# Shaping a nanobody against RidA

How can a binder cover greasy side chains while satisfying the charges and exposed backbone beside them? This site on the enamine deaminase RidA, from Pseudomonadota, poses that problem: helical phenylalanines and a lysine adjoin loops that mix hydrophobic and acidic residues.

Target sequence: MTAKRQNISSGSKFEEAFGYSRAVKVGETVYISGTIGMNFATGEVSADPVEQLRQVIRNIEPALKEAGSSLKDVVQITTYVTAPEVFQAIGPELGKIFGDIRPTNAALVVAFPVPDVTVEISATAVIGCGS

Starting nanobody: EVQLLESGGGLVQPGGSLRLSCAASGFTSHTYPMSWVRQAPGKGPEWVSAIWLFIGSADYADSVKGRFTISRDNSKNTLYLQMNSLRAEDTAVYYCAKGASKENVNGGYRGQGTLVTVSS

Numbering is sequential along each chain, not by an antibody scheme. All structures and binding changes here are a model's predictions, not observations. Each step modifies the incumbent, the best design so far, and substitutions are always in the binder.

## Ser101Thr

What does an extra methyl group do in CDR3? Ser101Thr is predicted to diminish binding. Serine rests against target Thr42, but with threonine the model cannot place the binder reliably, leaving the cause unclear.

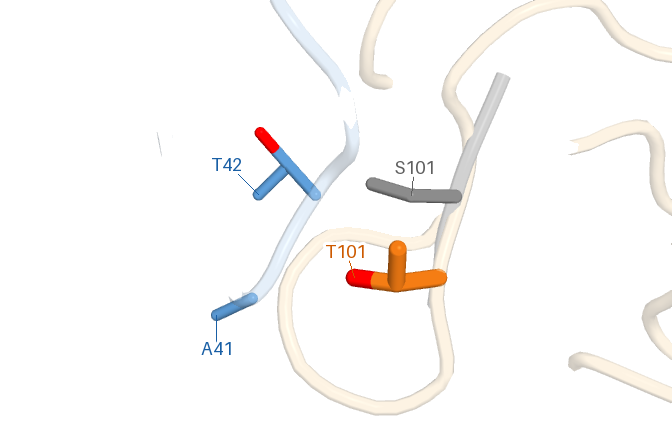
Ser101Thr near target Ala41 and Thr42, with the old side chain gray, the new one orange and target residues blue. Here and below, any dashes link polar atoms that lie close in one sampled model; the text goes by what most predictions agree on, which may be fewer bonds.

## Phe54Ile and Ser101Thr

What if Phe54Ile in CDR2 accompanies Ser101Thr? The pair ranks worse than the start. The original phenylalanine lies against target Phe14, Pro113 and Val114, and the variant yields no trustworthy structure for comparison.

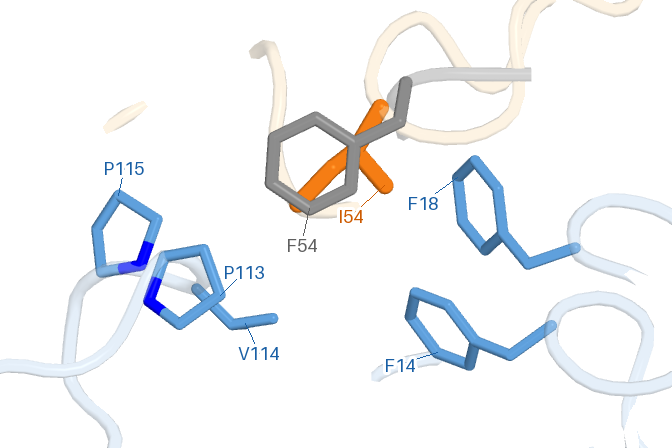
Phe54Ile near target Phe14, Phe18, Pro113 and Val114.

## Pro33Leu

How does CDR1 respond to Pro33Leu? The variant is predicted to bind more tightly and becomes the incumbent. Proline touches target Gly43, whereas leucine meets Thr42, and the binder shifts. Binder Thr31 and Tyr32 leave target Pro115, while binder His30 gains hydrogen bonds to target Asp116 and the Val45 backbone. Removing proline's rigid ring may let the loop settle differently.

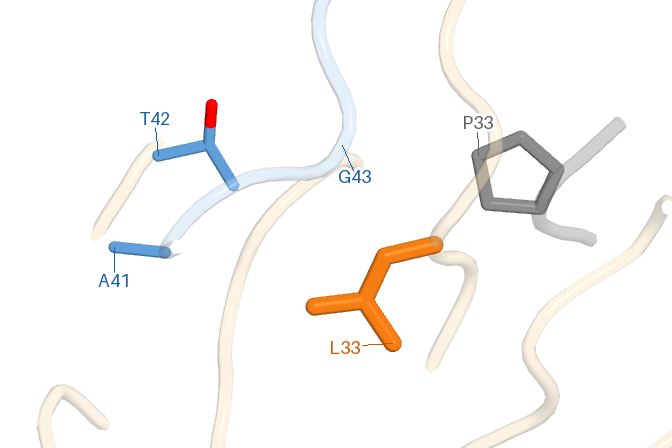
Pro33Leu beside target Ala41, Thr42 and Gly43.

## His30Arg and Ala100Val

What comes of His30Arg in CDR1 with Ala100Val in CDR3? Together they are predicted to boost binding, and both carry forward. Arginine keeps the backbone bond to target Val45, reaches Ser46 and Ala47, and forms a salt bridge with Asp116. Valine grazes target Ala41 and Thr42, where alanine has no lasting contact, and binder Gly99 gains a backbone hydrogen bond to target Glu44. Arginine's length and charge seem suited to this acidic spot, but the step cannot apportion credit.

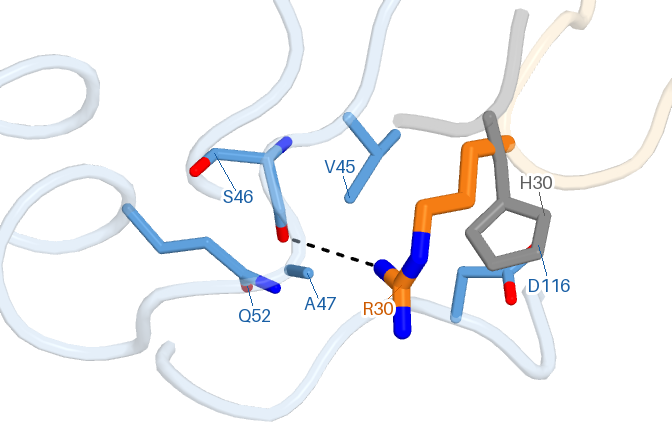
His30Arg near target Val45, Ser46, Ala47 and Asp116.

## Thr31His and Ser101Met

How do two larger side chains fare, Thr31His in CDR1 and Ser101Met in CDR3? The design ranks worse. Histidine still touches target Glu44 but lacks threonine's hydrogen bond, and methionine only skims target Ala41, where serine sits snugly. Binder Lys98 and Gly99 also lose their bonds to that glutamate, suggesting a disturbed polar network.

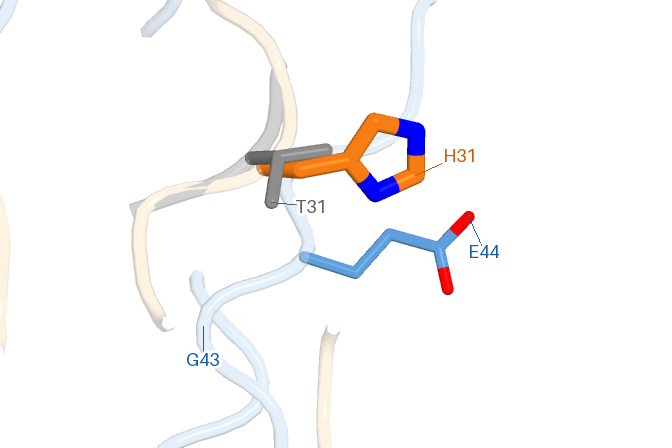
Thr31His beside target Gly43 and Glu44.

## Arg30Lys

What happens when Arg30Lys trades one positive side chain for another? The variant is predicted to bind more weakly. Lysine retains the backbone bond to target Val45 and touches Asp116, but loses the salt bridge and the contacts with Ser46 and Ala47. Arginine's broad guanidinium group apparently offers more than charge.

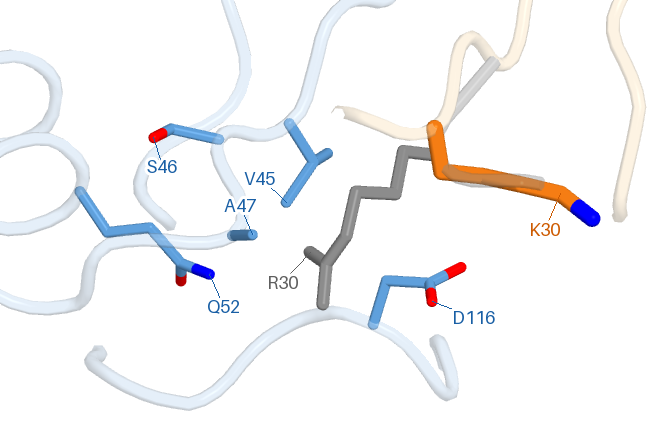
Arg30Lys near target Val45, Ser46, Ala47 and Asp116.

## Tyr32Leu and Gly99Ser

Where do Tyr32Leu in CDR1 and Gly99Ser in CDR3 leave the design? It is far less likely to bind, by the model. Leucine keeps hydrophobic contact with target Met38 and Val114 but has no hydroxyl to bond with Asp116. Serine brushes target Thr42 and Glu44 without glycine's backbone hydrogen bond, and binder Thr31 loses its own bond to that glutamate. Either substitution could be responsible.

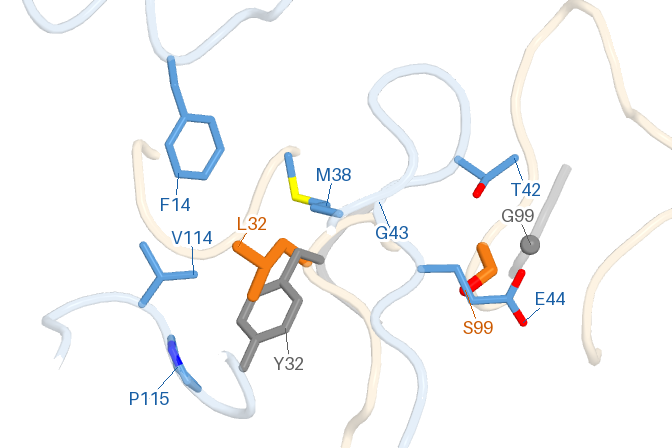
Tyr32Leu and Gly99Ser among target Phe14, Met38, Thr42, Glu44 and Val114.

## Arg30Tyr

What does an aromatic ring bring to CDR1 in Arg30Tyr? It is predicted to diminish binding sharply. Tyrosine leans on target Asp116 but makes none of arginine's polar bonds, even the backbone bond to target Val45. Lysine preserves that bond, which may explain its milder penalty.

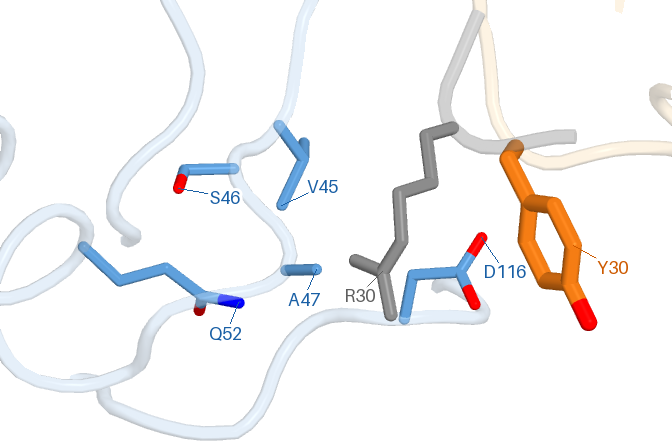
Arg30Tyr near target Val45, Ser46, Ala47 and Asp116.

## Trp52Tyr

How does CDR2 take an exchange of aromatics, Trp52Tyr? The variant ranks far worse. Tryptophan spans target Lys13, Phe14, Phe40 and Gly43, while tyrosine reaches only Lys13. The larger indole probably bridges helix and loop in a way a single ring cannot.

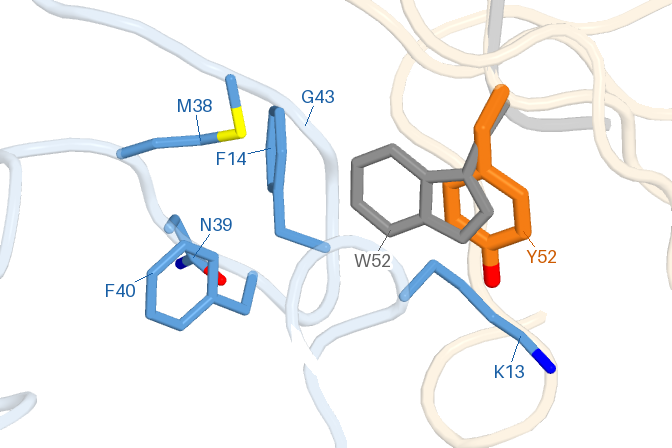
Trp52Tyr among target Lys13, Phe14, Phe40 and Gly43.

## Phe54Ile

What does Phe54Ile do alone in this incumbent? The design is predicted to bind more weakly. Phenylalanine touches target Phe14, Phe18 and Pro113, and isoleucine keeps only Phe14. A shorter side chain that branches near the backbone may cover this hydrophobic patch less well.

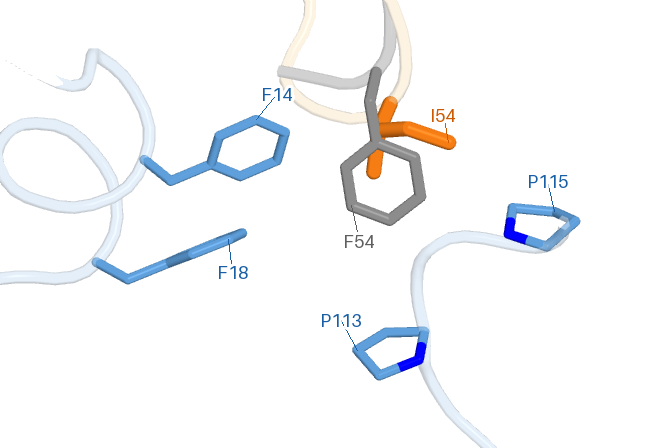
Phe54Ile near target Phe14, Phe18 and Pro113.

## Trp52Leu and Lys98Ser

What follows from pairing Trp52Leu in CDR2 with Lys98Ser in CDR3? By the model, the variant is much less likely to bind. It gives up both the indole that spans helix and loop and the lysine that pairs with target Glu44. No dependable structure emerges, and the two effects cannot be separated.

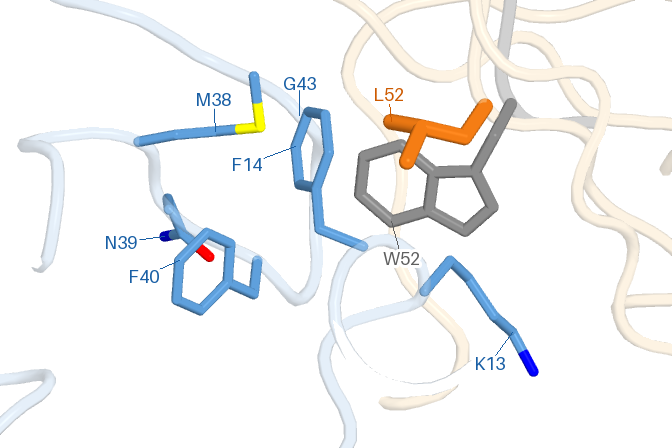
Trp52Leu near target Lys13, Phe14, Phe40 and Gly43.

## Arg30Gln and Asp59Glu

How about a neutral amide in CDR1, Arg30Gln, with a longer acid in CDR2, Asp59Glu? The combination ranks worse. Either acid forms a salt bridge with target Lys13. Glutamine, like lysine, keeps contact with target Val45 and Asp116 but misses Ser46, Ala47 and the charge pairing, so position 30 is the likelier, though unproven, cause.

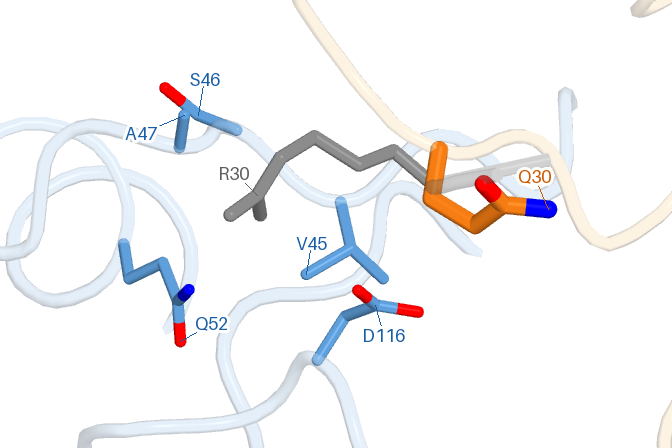
Arg30Gln near target Val45, Ser46, Ala47 and Asp116.

## Phe54Leu and Ile55Gln

What if CDR2 neighbors change together, as Phe54Leu and Ile55Gln? Predicted binding is about the same, and the incumbent stays. Leucine trades target Phe14, Phe18 and Pro113 for Val114. Glutamine only grazes target Lys13 and Phe14, whereas isoleucine also covers Ala17 and Phe18. The thinner contacts do not explain the tie, though a new hydrogen bond from binder Ser29 to target Asp116 may compensate.

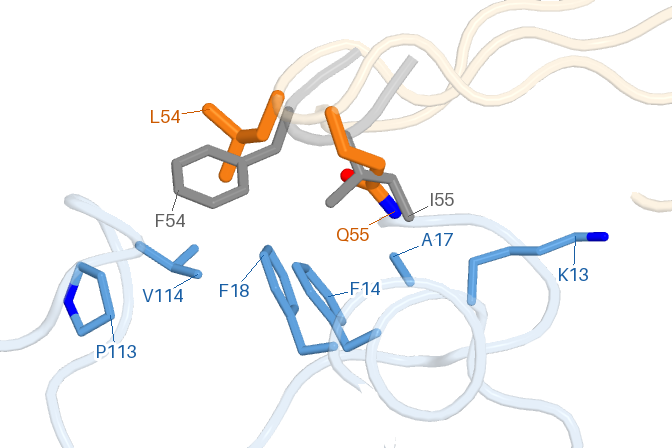
Ile55Gln and Phe54Leu near target Lys13, Phe14, Ala17, Phe18 and Val114.

## Ile55Thr and Gly99Leu

What results from Ile55Thr in CDR2 with Gly99Leu in CDR3? The design is predicted to bind far more weakly. Threonine keeps target Ala17 and Phe18 but loses Lys13 and Phe14. Leucine presses against target Glu44, which loses its bonds to binder Thr31, Lys98 and the position 99 backbone. Crowding a carboxylate with hydrocarbon is plausibly costly, although threonine may contribute too.

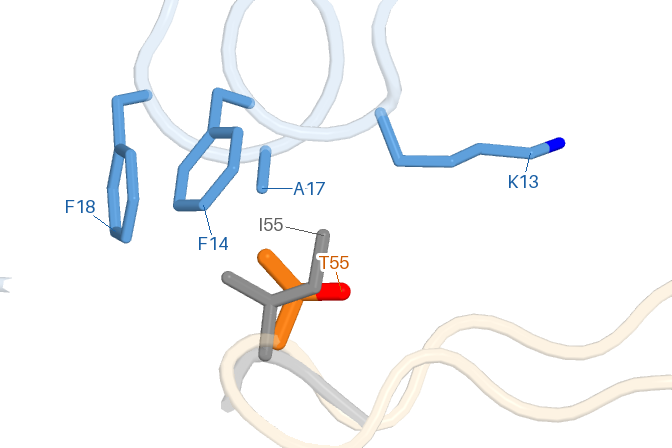
Ile55Thr beside target Lys13, Phe14, Ala17 and Phe18.

## Leu33Ser and Phe54Met

How do Leu33Ser in CDR1 and Phe54Met in CDR2 compare with the incumbent? They are predicted to boost binding, and both are kept. Serine lightly touches target Thr42 and Gly43, replacing leucine's firmer contact with Thr42. Methionine keeps target Phe14 and exchanges Phe18 and Pro113 for Val114. Binder Tyr32 settles against target Gly43, while binder Arg30 loses its salt bridge. A flexible methionine or a smaller serine may ease the fit, but the contacts offer no clear explanation.

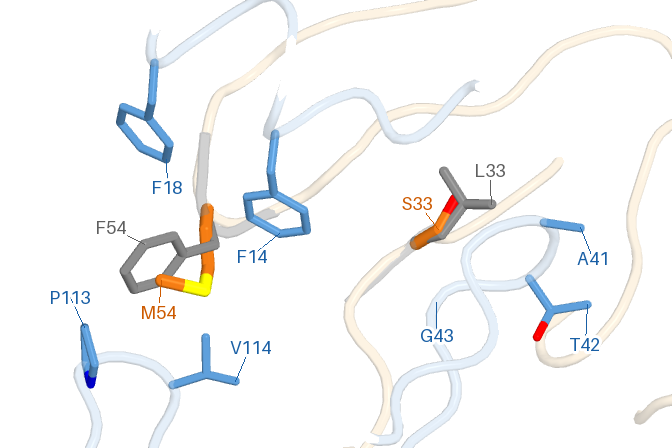
Phe54Met and Leu33Ser near target Phe14, Thr42, Gly43 and Val114.

## Thr31Asn and Ser101Leu

What do Thr31Asn in CDR1 and Ser101Leu in CDR3 do together? The variant ranks far worse. In the incumbent, threonine hydrogen-bonds to target Glu44 and serine rests on target Ala41. The model finds no convincing arrangement for the variant, so disruption of those contacts is only a guess.

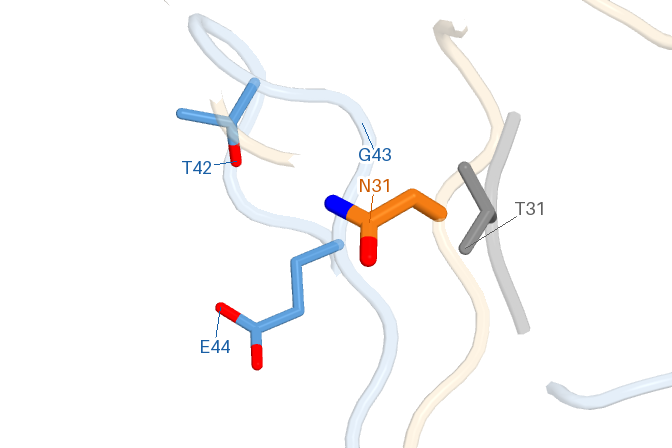
Thr31Asn near target Thr42, Gly43 and Glu44.

## His30Arg, Pro33Ser, Phe54Met and Ala100Val together

The best design carries these four substitutions and ranks far better than the start, with moderate confidence in its predicted interface.

Final nanobody: EVQLLESGGGLVQPGGSLRLSCAASGFTSRTYSMSWVRQAPGKGPEWVSAIWLMIGSADYADSVKGRFTISRDNSKNTLYLQMNSLRAEDTAVYYCAKGVSKENVNGGYRGQGTLVTVSS

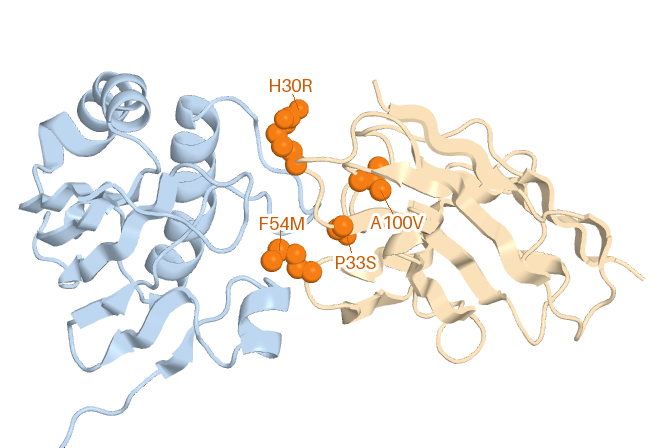
The whole final complex, with the target pale blue, the binder pale orange and side chains that differ from the start as orange spheres.

What does this target want from a binder? Along its acidic loops, the predictions favor precise polar partners. Binder Arg30 bonds to target Val45 and Asp116, and binder Tyr32 combines hydrophobic packing with hydrogen bonding to the same aspartate. Binder Thr31 and Lys98 hold target Glu44.

At the target's helix, they favor the broad ring of binder Trp52, accompanied by hydrophobic Met54 and Ile55 and an acid at position 59 facing target Lys13. Serine at binder position 33 and valine at 100 belong to the favored design but make little contact.

Single substitutions argue against tyrosine at binder position 52, lysine or tyrosine at 30, isoleucine at 54, proline at 33 and threonine at 101. More tentatively, paired substitutions favor keeping binder Gly99 and Ser101 small and leaving the polar network around target Glu44 uncrowded.